Scientist: The target is a peptidyl-prolyl cis-trans isomerase from Bacteroidales: MSLKHKEYKEANERFLKENLTEEEVMELPCGVQYKILLRGNGPVPTAKSTVKVHYRGTLIDGKVFDDSFARKRPETFRVKDVIEGWQEALKAMPTGSRWIIYIPYELGYGTRACGNIPAYSTLIFEVELQGVKG

The starting minibinder is: MSAFEELERAAEDLRSNPPESPEEARRKLERVINAVERLKEEGKGEEEALDRLLEILRKYKESGAEGASFLQIIAALFNYIKRAASLLR

In silico complex, binder last:
Amino acid sequence: MSLKHKEYKEANERFLKENLTEEEVMELPCGVQYKILLRGNGPVPTAKSTVKVHYRGTLIDGKVFDDSFARKRPETFRVKDVIEGWQEALKAMPTGSRWIIYIPYELGYGTRACGNIPAYSTLIFEVELQGVKG
Amino acid sequence: MSAFEELERAAEDLRSNPPESPEEARRKLERVINAVERLKEEGKGEEEALDRLLEILRKYKESGAEGASFLQIIAALFNYIKRAASLLR
Repeated sequence: MSLKHKEYKEANERFLKENLTEEEVMELPCGVQYKILLRGNGPVPTAKSTVKVHYRGTLIDGKVFDDSFARKRPETFRVKDVIEGWQEALKAMPTGSRWIIYIPYELGYGTRACGNIPAYSTLIFEVELQGVKG
Repeated sequence: MSAFEELERAAEDLRSNPPESPEEARRKLERVINAVERLKEEGKGEEEALDRLLEILRKYKESGAEGASFLQIIAALFNYIKRAASLLR
């Protein structure tokens, strides 16, 4: 692993450590952090659920790697088919909510690059949970 | 080489070497699909989980793979591999 990769890994880990010091930021037992932008009052998904979401994903430097708003359509996902960080967040998230979630790389895409996501990336998602079934 | 080991290698190749054309994407997805189908033929793994994975893979292959679809495929694929590896030991 190059020196640049080690520095990037440390920056992503430091981001999460610093982010947790913000008063509005909470942490799930798994290590996913979140901030509630809008509280919903609908059903909370389970592992068996299918969800309808709008979302925007960014890296710690602000670079957008995925954005359903740019595509102008929400996405439908089965909870068990998404990354572990999303699975844990969705199972705590009432339908109708809009959260920012912060996913440590262990619960995201891990130690290897994936498409436009470098290895060891903290993933930051704004997620609008519009619907749930199952 | 076992079907599961073939799946792991095809999945890792797809992740590590993202396809640069629709033709390359189809070819790499066919390798993954063939490994999953072999697992199903051999009666290894949960049939329902394999069918759901095949549904996602085939839809992505037909749609010409971009953006969110690539990341979704990788997430679903490696979620399955991690779960299956813990069961197969």

Every structure and binding outcome here is computed, and none is measured.

What does Q72->W do for the binder?

Colleague: It ranks higher and becomes the running best. Q72, on the binder's fourth helix, rests against only the target's F77. Tryptophan also reaches target Y55, V82 and W86, and hydrogen-bonds to Y55 and D66. Its broad ring probably fills an aromatic hollow that glutamine leaves mostly empty.

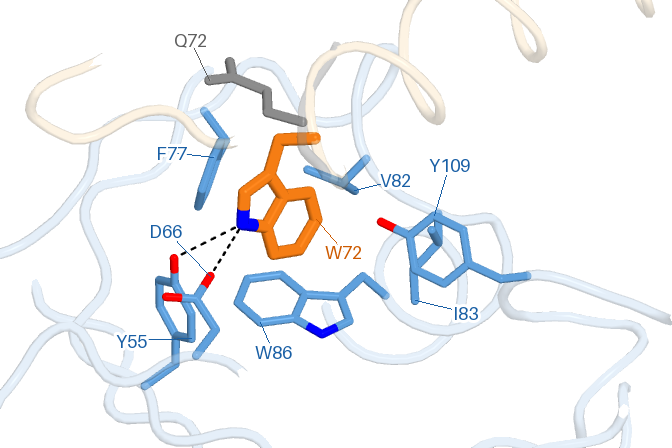
Q72->W near target Y55, D66, F77 and W86, with the old side chain gray, the new one orange and target residues blue. Throughout, dashed lines are the polar contacts of just the one model drawn; the description keeps to bonds found in a majority of the models.

Scientist: What about adding I56->V + L71->Y + W72->Y?

Colleague: That variant is predicted to bind better, so all three carry forward. Binder Y71 keeps leucine's contacts with target F65, Y109, C114 and I117, adds D66, and hydrogen-bonds to the N116 backbone. Binder Y72 trades tryptophan's hydrogen bonds for ones to target D81 and the R78 backbone, while V56, on helix 3, eases away from D81. Tyrosine's ring and hydroxyl may suit these greasy patches with polar edges, but no single mutation can take the credit.

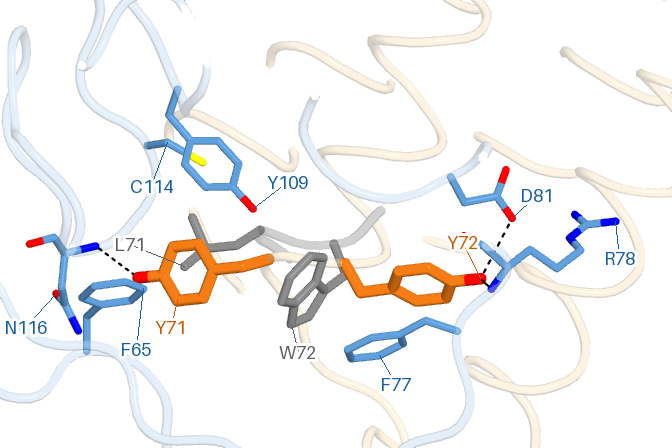
W72->Y and L71->Y among target F65, F77, R78, D81, Y109 and N116.

Scientist: How does F70->S fare?

Colleague: It ranks far lower. F70, on binder helix 4, only grazes target C114 and G115. Serine makes no lasting contact, and binder S69 loses its hydrogen bond to target Y55. Those changes hardly explain so large a drop; perhaps the ring braces the binder's own structure.

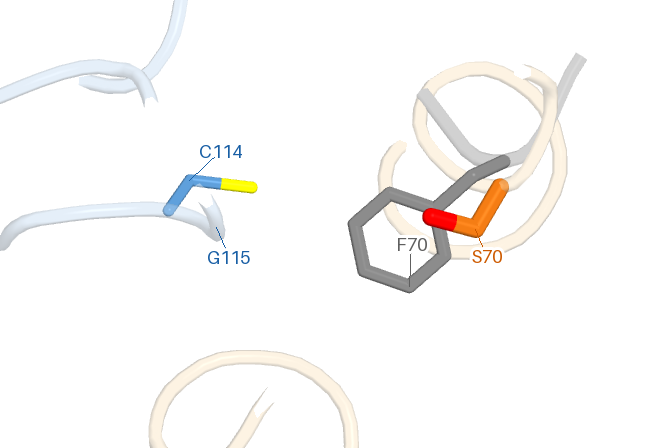
F70->S beside target C114 and G115.

Scientist: And Y72->E?

Colleague: It underperforms badly in silico. Glutamate still touches target F77, but gives up the V82 contact and the hydrogen bonds to R78 and D81. It also brings a negative charge close to D81, so repulsion probably compounds the loss of the ring.

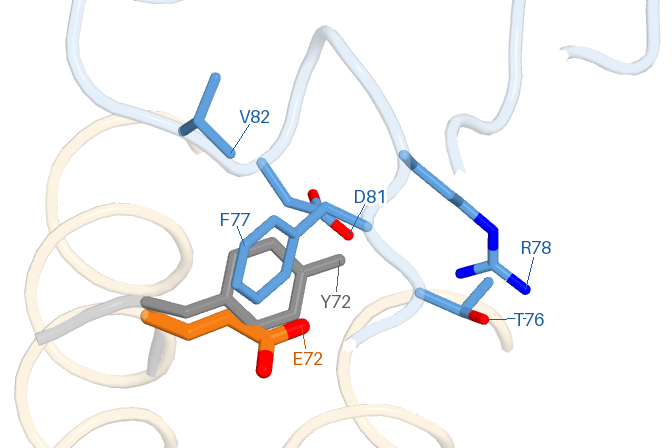
Y72->E with target F77, R78, D81 and V82.

Scientist: What happens with Y71->P + Y72->F + N79->R?

Colleague: This is far inferior by the score. The binder cannot be placed reliably, so its new contacts are unknown. Proline lacks the backbone NH that may bond to target Y109, phenylalanine lacks tyrosine's hydroxyl, and arginine replaces a compact helix 4 amide bonded to the target backbone at K80, D81 and V82. Any of these could contribute.

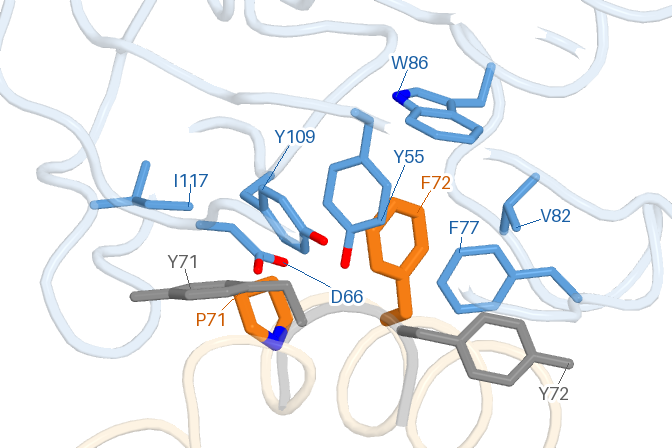
Y72->F and Y71->P with target Y55, D66, F77, Y109 and I117.

Scientist: Where does F78->Y land?

Colleague: About level with the running best, which stays. F78, on binder helix 4, just brushes target R112, and tyrosine finds no steady partner. The position seems too peripheral for an added hydroxyl to matter.

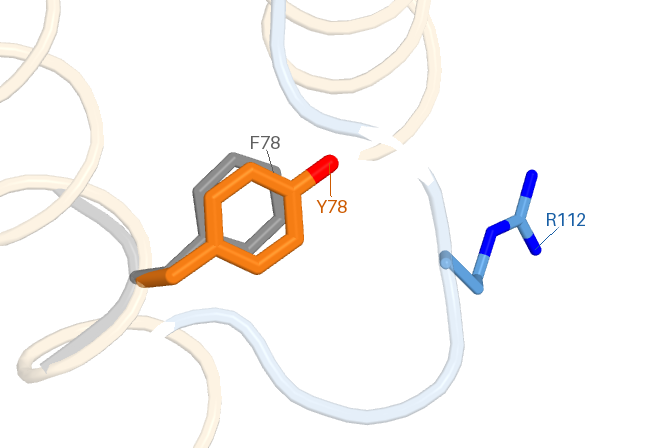
F78->Y near target R112.

Scientist: What comes of R15->I + Y72->F?

Colleague: The pair is predicted to bind much worse. From binder helix 1, R15 hydrogen-bonds to the target backbone at Y109, R112 and A113. Isoleucine cannot do that, although its main chain still bonds to G115. Binder F72 stays against target F77 and V82 but has no hydroxyl for R78 and D81. Both mutations remove polar links, and their costs cannot be separated.

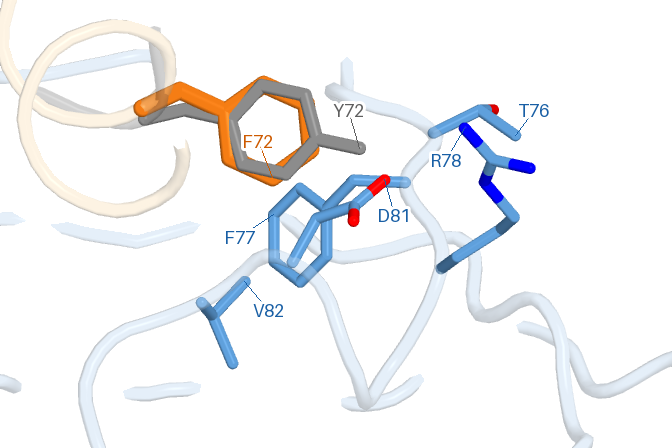
Y72->F against target F77, R78, D81 and V82.

Scientist: How about E66->W + N79->Y?

Colleague: It ranks far below the running best. Binder position 66, in a loop, has no stable target contact with either residue. Binder Y79 merely skims target K80, losing asparagine's hydrogen bonds to the backbone from K80 to V82, and binder A75 loses touch with target I83. That makes position 79 the likelier cause, though it is not changed alone.

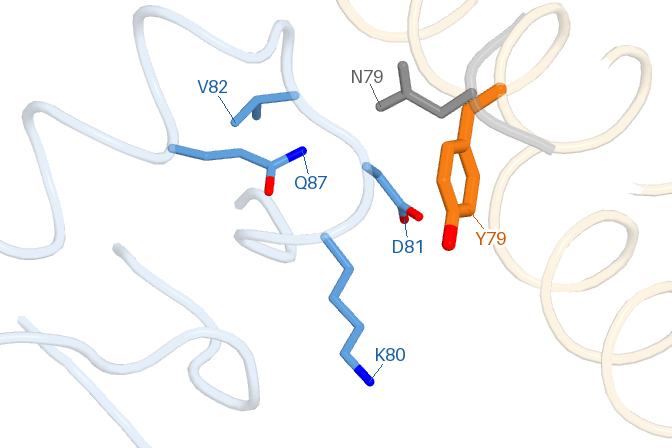
N79->Y beside target K80, D81, V82 and Q87.

Scientist: And A65->L + Y71->Q + Y72->F?

Colleague: By the score, it is much inferior. Binder loop position 65 stays clear of the target. Q71 retains target Y109 and I117 but loses F65, D66, C114 and the bond to N116, while F72 again lacks the bonds to R78 and D81. Binder R15 also lets go of target C114 and G115. The damage plausibly comes from weakening both neighboring anchors together.

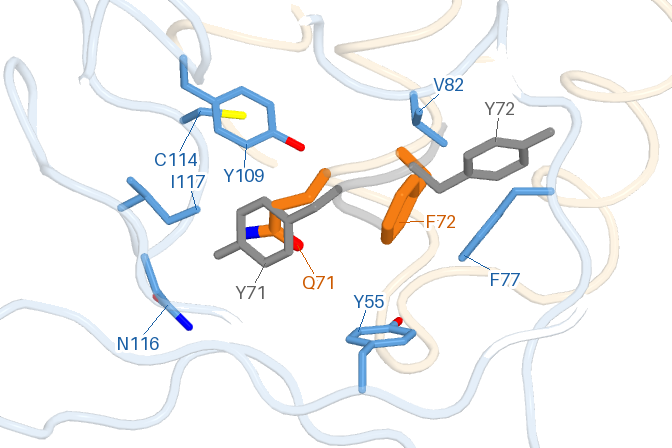
Y71->Q and Y72->F among target F77, V82, Y109, C114, N116 and I117.

Scientist: What does F78->H do?

Colleague: The ranking hardly moves, and the mutation is not kept. Histidine loses the faint touch on target R112 and gains nothing steady. As with tyrosine, this suggests the interface asks little of binder position 78.

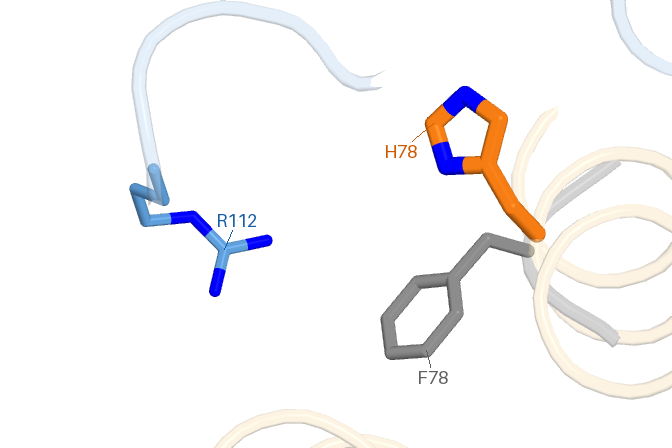
F78->H near target R112.

Scientist: What about R52->K + N79->H?

Colleague: Predicted binding is about the same, so the running best stands. On binder helix 3, lysine lies against target R78 as arginine does, leaving like charges close together. Binder H79 keeps the hydrogen bond to the target's V82 backbone and leans on D81, though the bonds to K80 and D81 go. Histidine may preserve enough of asparagine's role where the longer tyrosine does not.

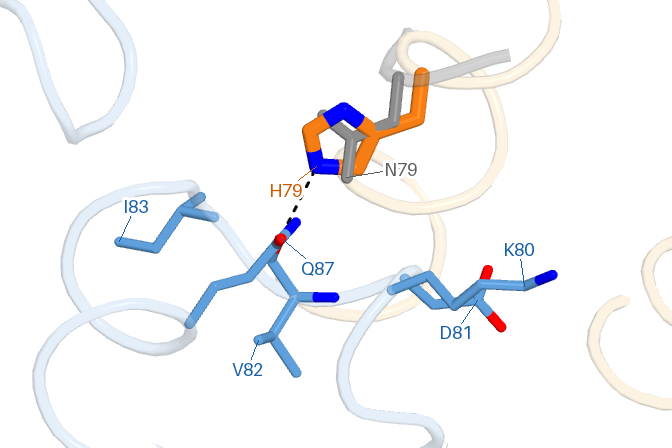
N79->H with target K80, D81, V82 and I83.

Scientist: How does E12->A + A68->L compare?

Colleague: It outperforms the running best in silico and takes its place. The direct contacts don't explain why: binder helix 1 loses the salt bridge from E12 to target R112, and loop residue 68 only grazes target E75 either way. Elsewhere, binder E55 gains a salt bridge to target R78, the backbone of binder E66 bonds to target R73, and binder S69 loses its bond to target Y55. A small resettling of the interface is possible.

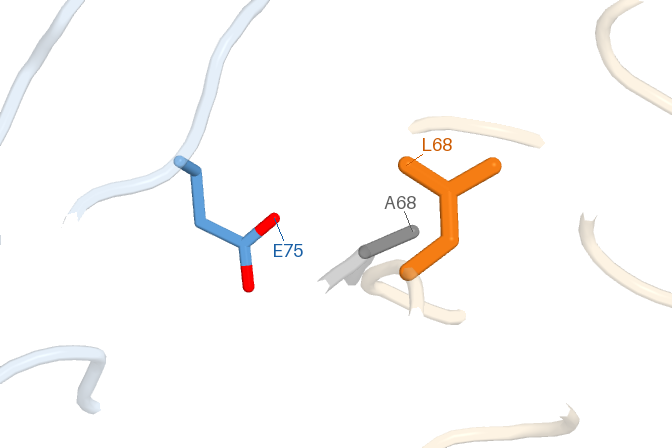
A68->L beside target E75.

Scientist: From there, what is the result of V56->Y + Y71->I?

Colleague: It ranks lower. Binder Y56 gains a hydrogen bond to target D81, but Y72 loses its own, as if the tyrosines compete, and binder E55 loses its bridge to target R78. Binder I71 keeps much of the hydrophobic contact yet no longer reaches target C114, G115 or N116. Either mutation could be responsible.

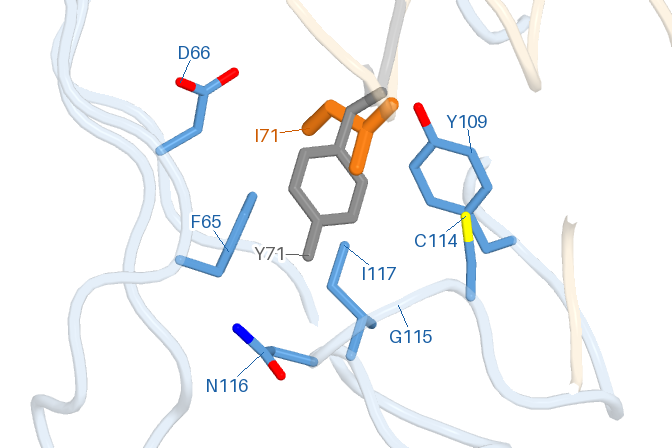
Y71->I among target F65, Y109, C114, G115, N116 and I117.

Scientist: And V36->I + G67->E + A76->L?

Colleague: That combination is predicted to bind worse. Binder position 36, on helix 2, stays off the target, while E67 in the loop gains a salt bridge to target R73. On helix 4, L76 keeps alanine's contact and main-chain bond with target D81, but binder Y72 loses its bond to target R78. Leucine's bulk may disturb this close approach, though the contacts don't settle it.

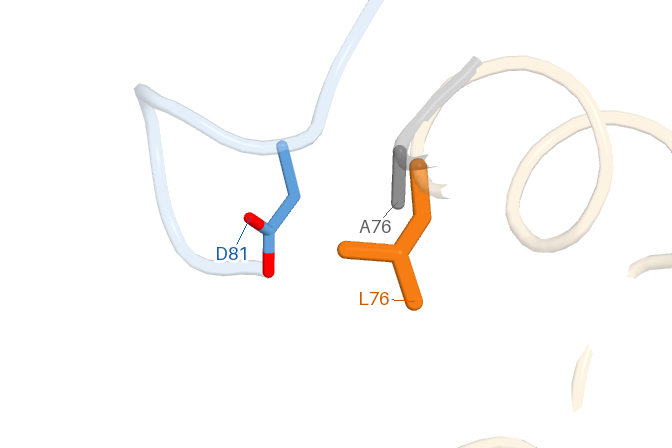
A76->L against target D81.

Scientist: What happens with F70->S + Y72->T?

Colleague: It underperforms in silico, and the binder shifts on the target. S70 hydrogen-bonds to target Y55 and D66, while T72 bonds to D66 and nestles against Y55, F77 and W86. However, tyrosine's links to target R78 and D81 disappear, as do binder R15's bonds to R112, A113 and G115. The new arrangement apparently fails to repay those losses.

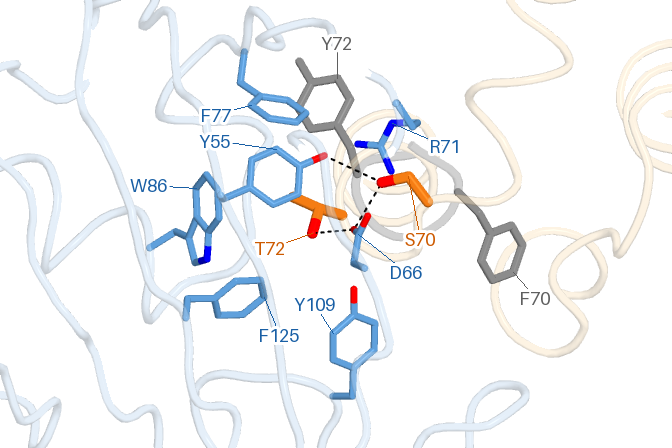
Y72->T and F70->S with target Y55, D66, F77 and W86.

Scientist: How does R15->M + F70->Q + A75->H do?

Colleague: It ranks much lower, with no trustworthy placement on the target. Methionine cannot make arginine's side-chain hydrogen bonds, glutamine removes the ring at 70, and histidine may crowd the spot where A75, on binder helix 4, meets target V82 and I83. All of that is inferred from the old contacts.

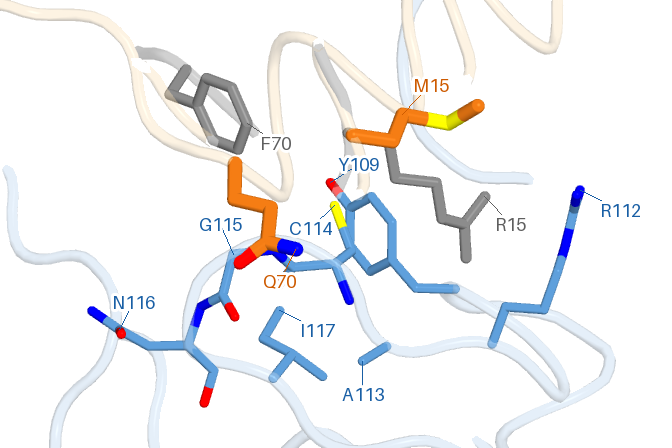
R15->M and F70->Q, laid onto the earlier design's pose, near target Y109, R112, A113, C114 and G115.

Scientist: Which design is best overall?

Colleague: The one carrying E12->A + I56->V + A68->L + L71->Y + Q72->Y. It is predicted to bind far better than the start, with a confidently modelled interface: MSAFEELERAAADLRSNPPESPEEARRKLERVINAVERLKEEGKGEEEALDRLLEVLRKYKESGAEGLSFYYIIAALFNYIKRAASLLR

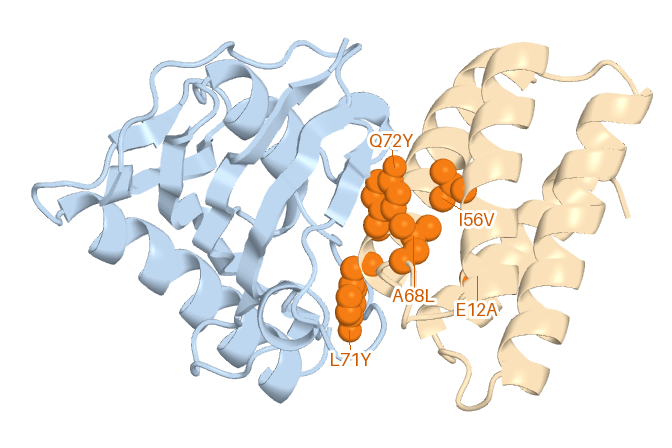
The whole final complex, with the target pale blue, the binder pale orange and side chains that differ from the start as orange spheres.

Scientist: So what does this target want from a binder?

Colleague: The predictions favor an interface built on binder helix 4, with tyrosines at 71 and 72 combining ring contacts and hydrogen bonds. Y71 lies among target F65, Y109, C114 and I117 and reaches the N116 backbone. Y72 covers target F77 and V82 while bonding to R78 and D81. They also favor a compact polar residue at binder position 79, asparagine or perhaps histidine, arginine at 15 to grip the target's loop backbone, and alanines at 75 and 76, although most of this evidence comes from combined mutations. Phenylalanine is preferred at 70 despite its light contact, whereas 78 tolerates other rings.

They argue against a negative charge at binder position 72 beside target D81, against giving up either tyrosine, and, more tentatively, against bulky residues at 75, 76 and 79, where the helix runs closest to the target's K80 to I83 stretch.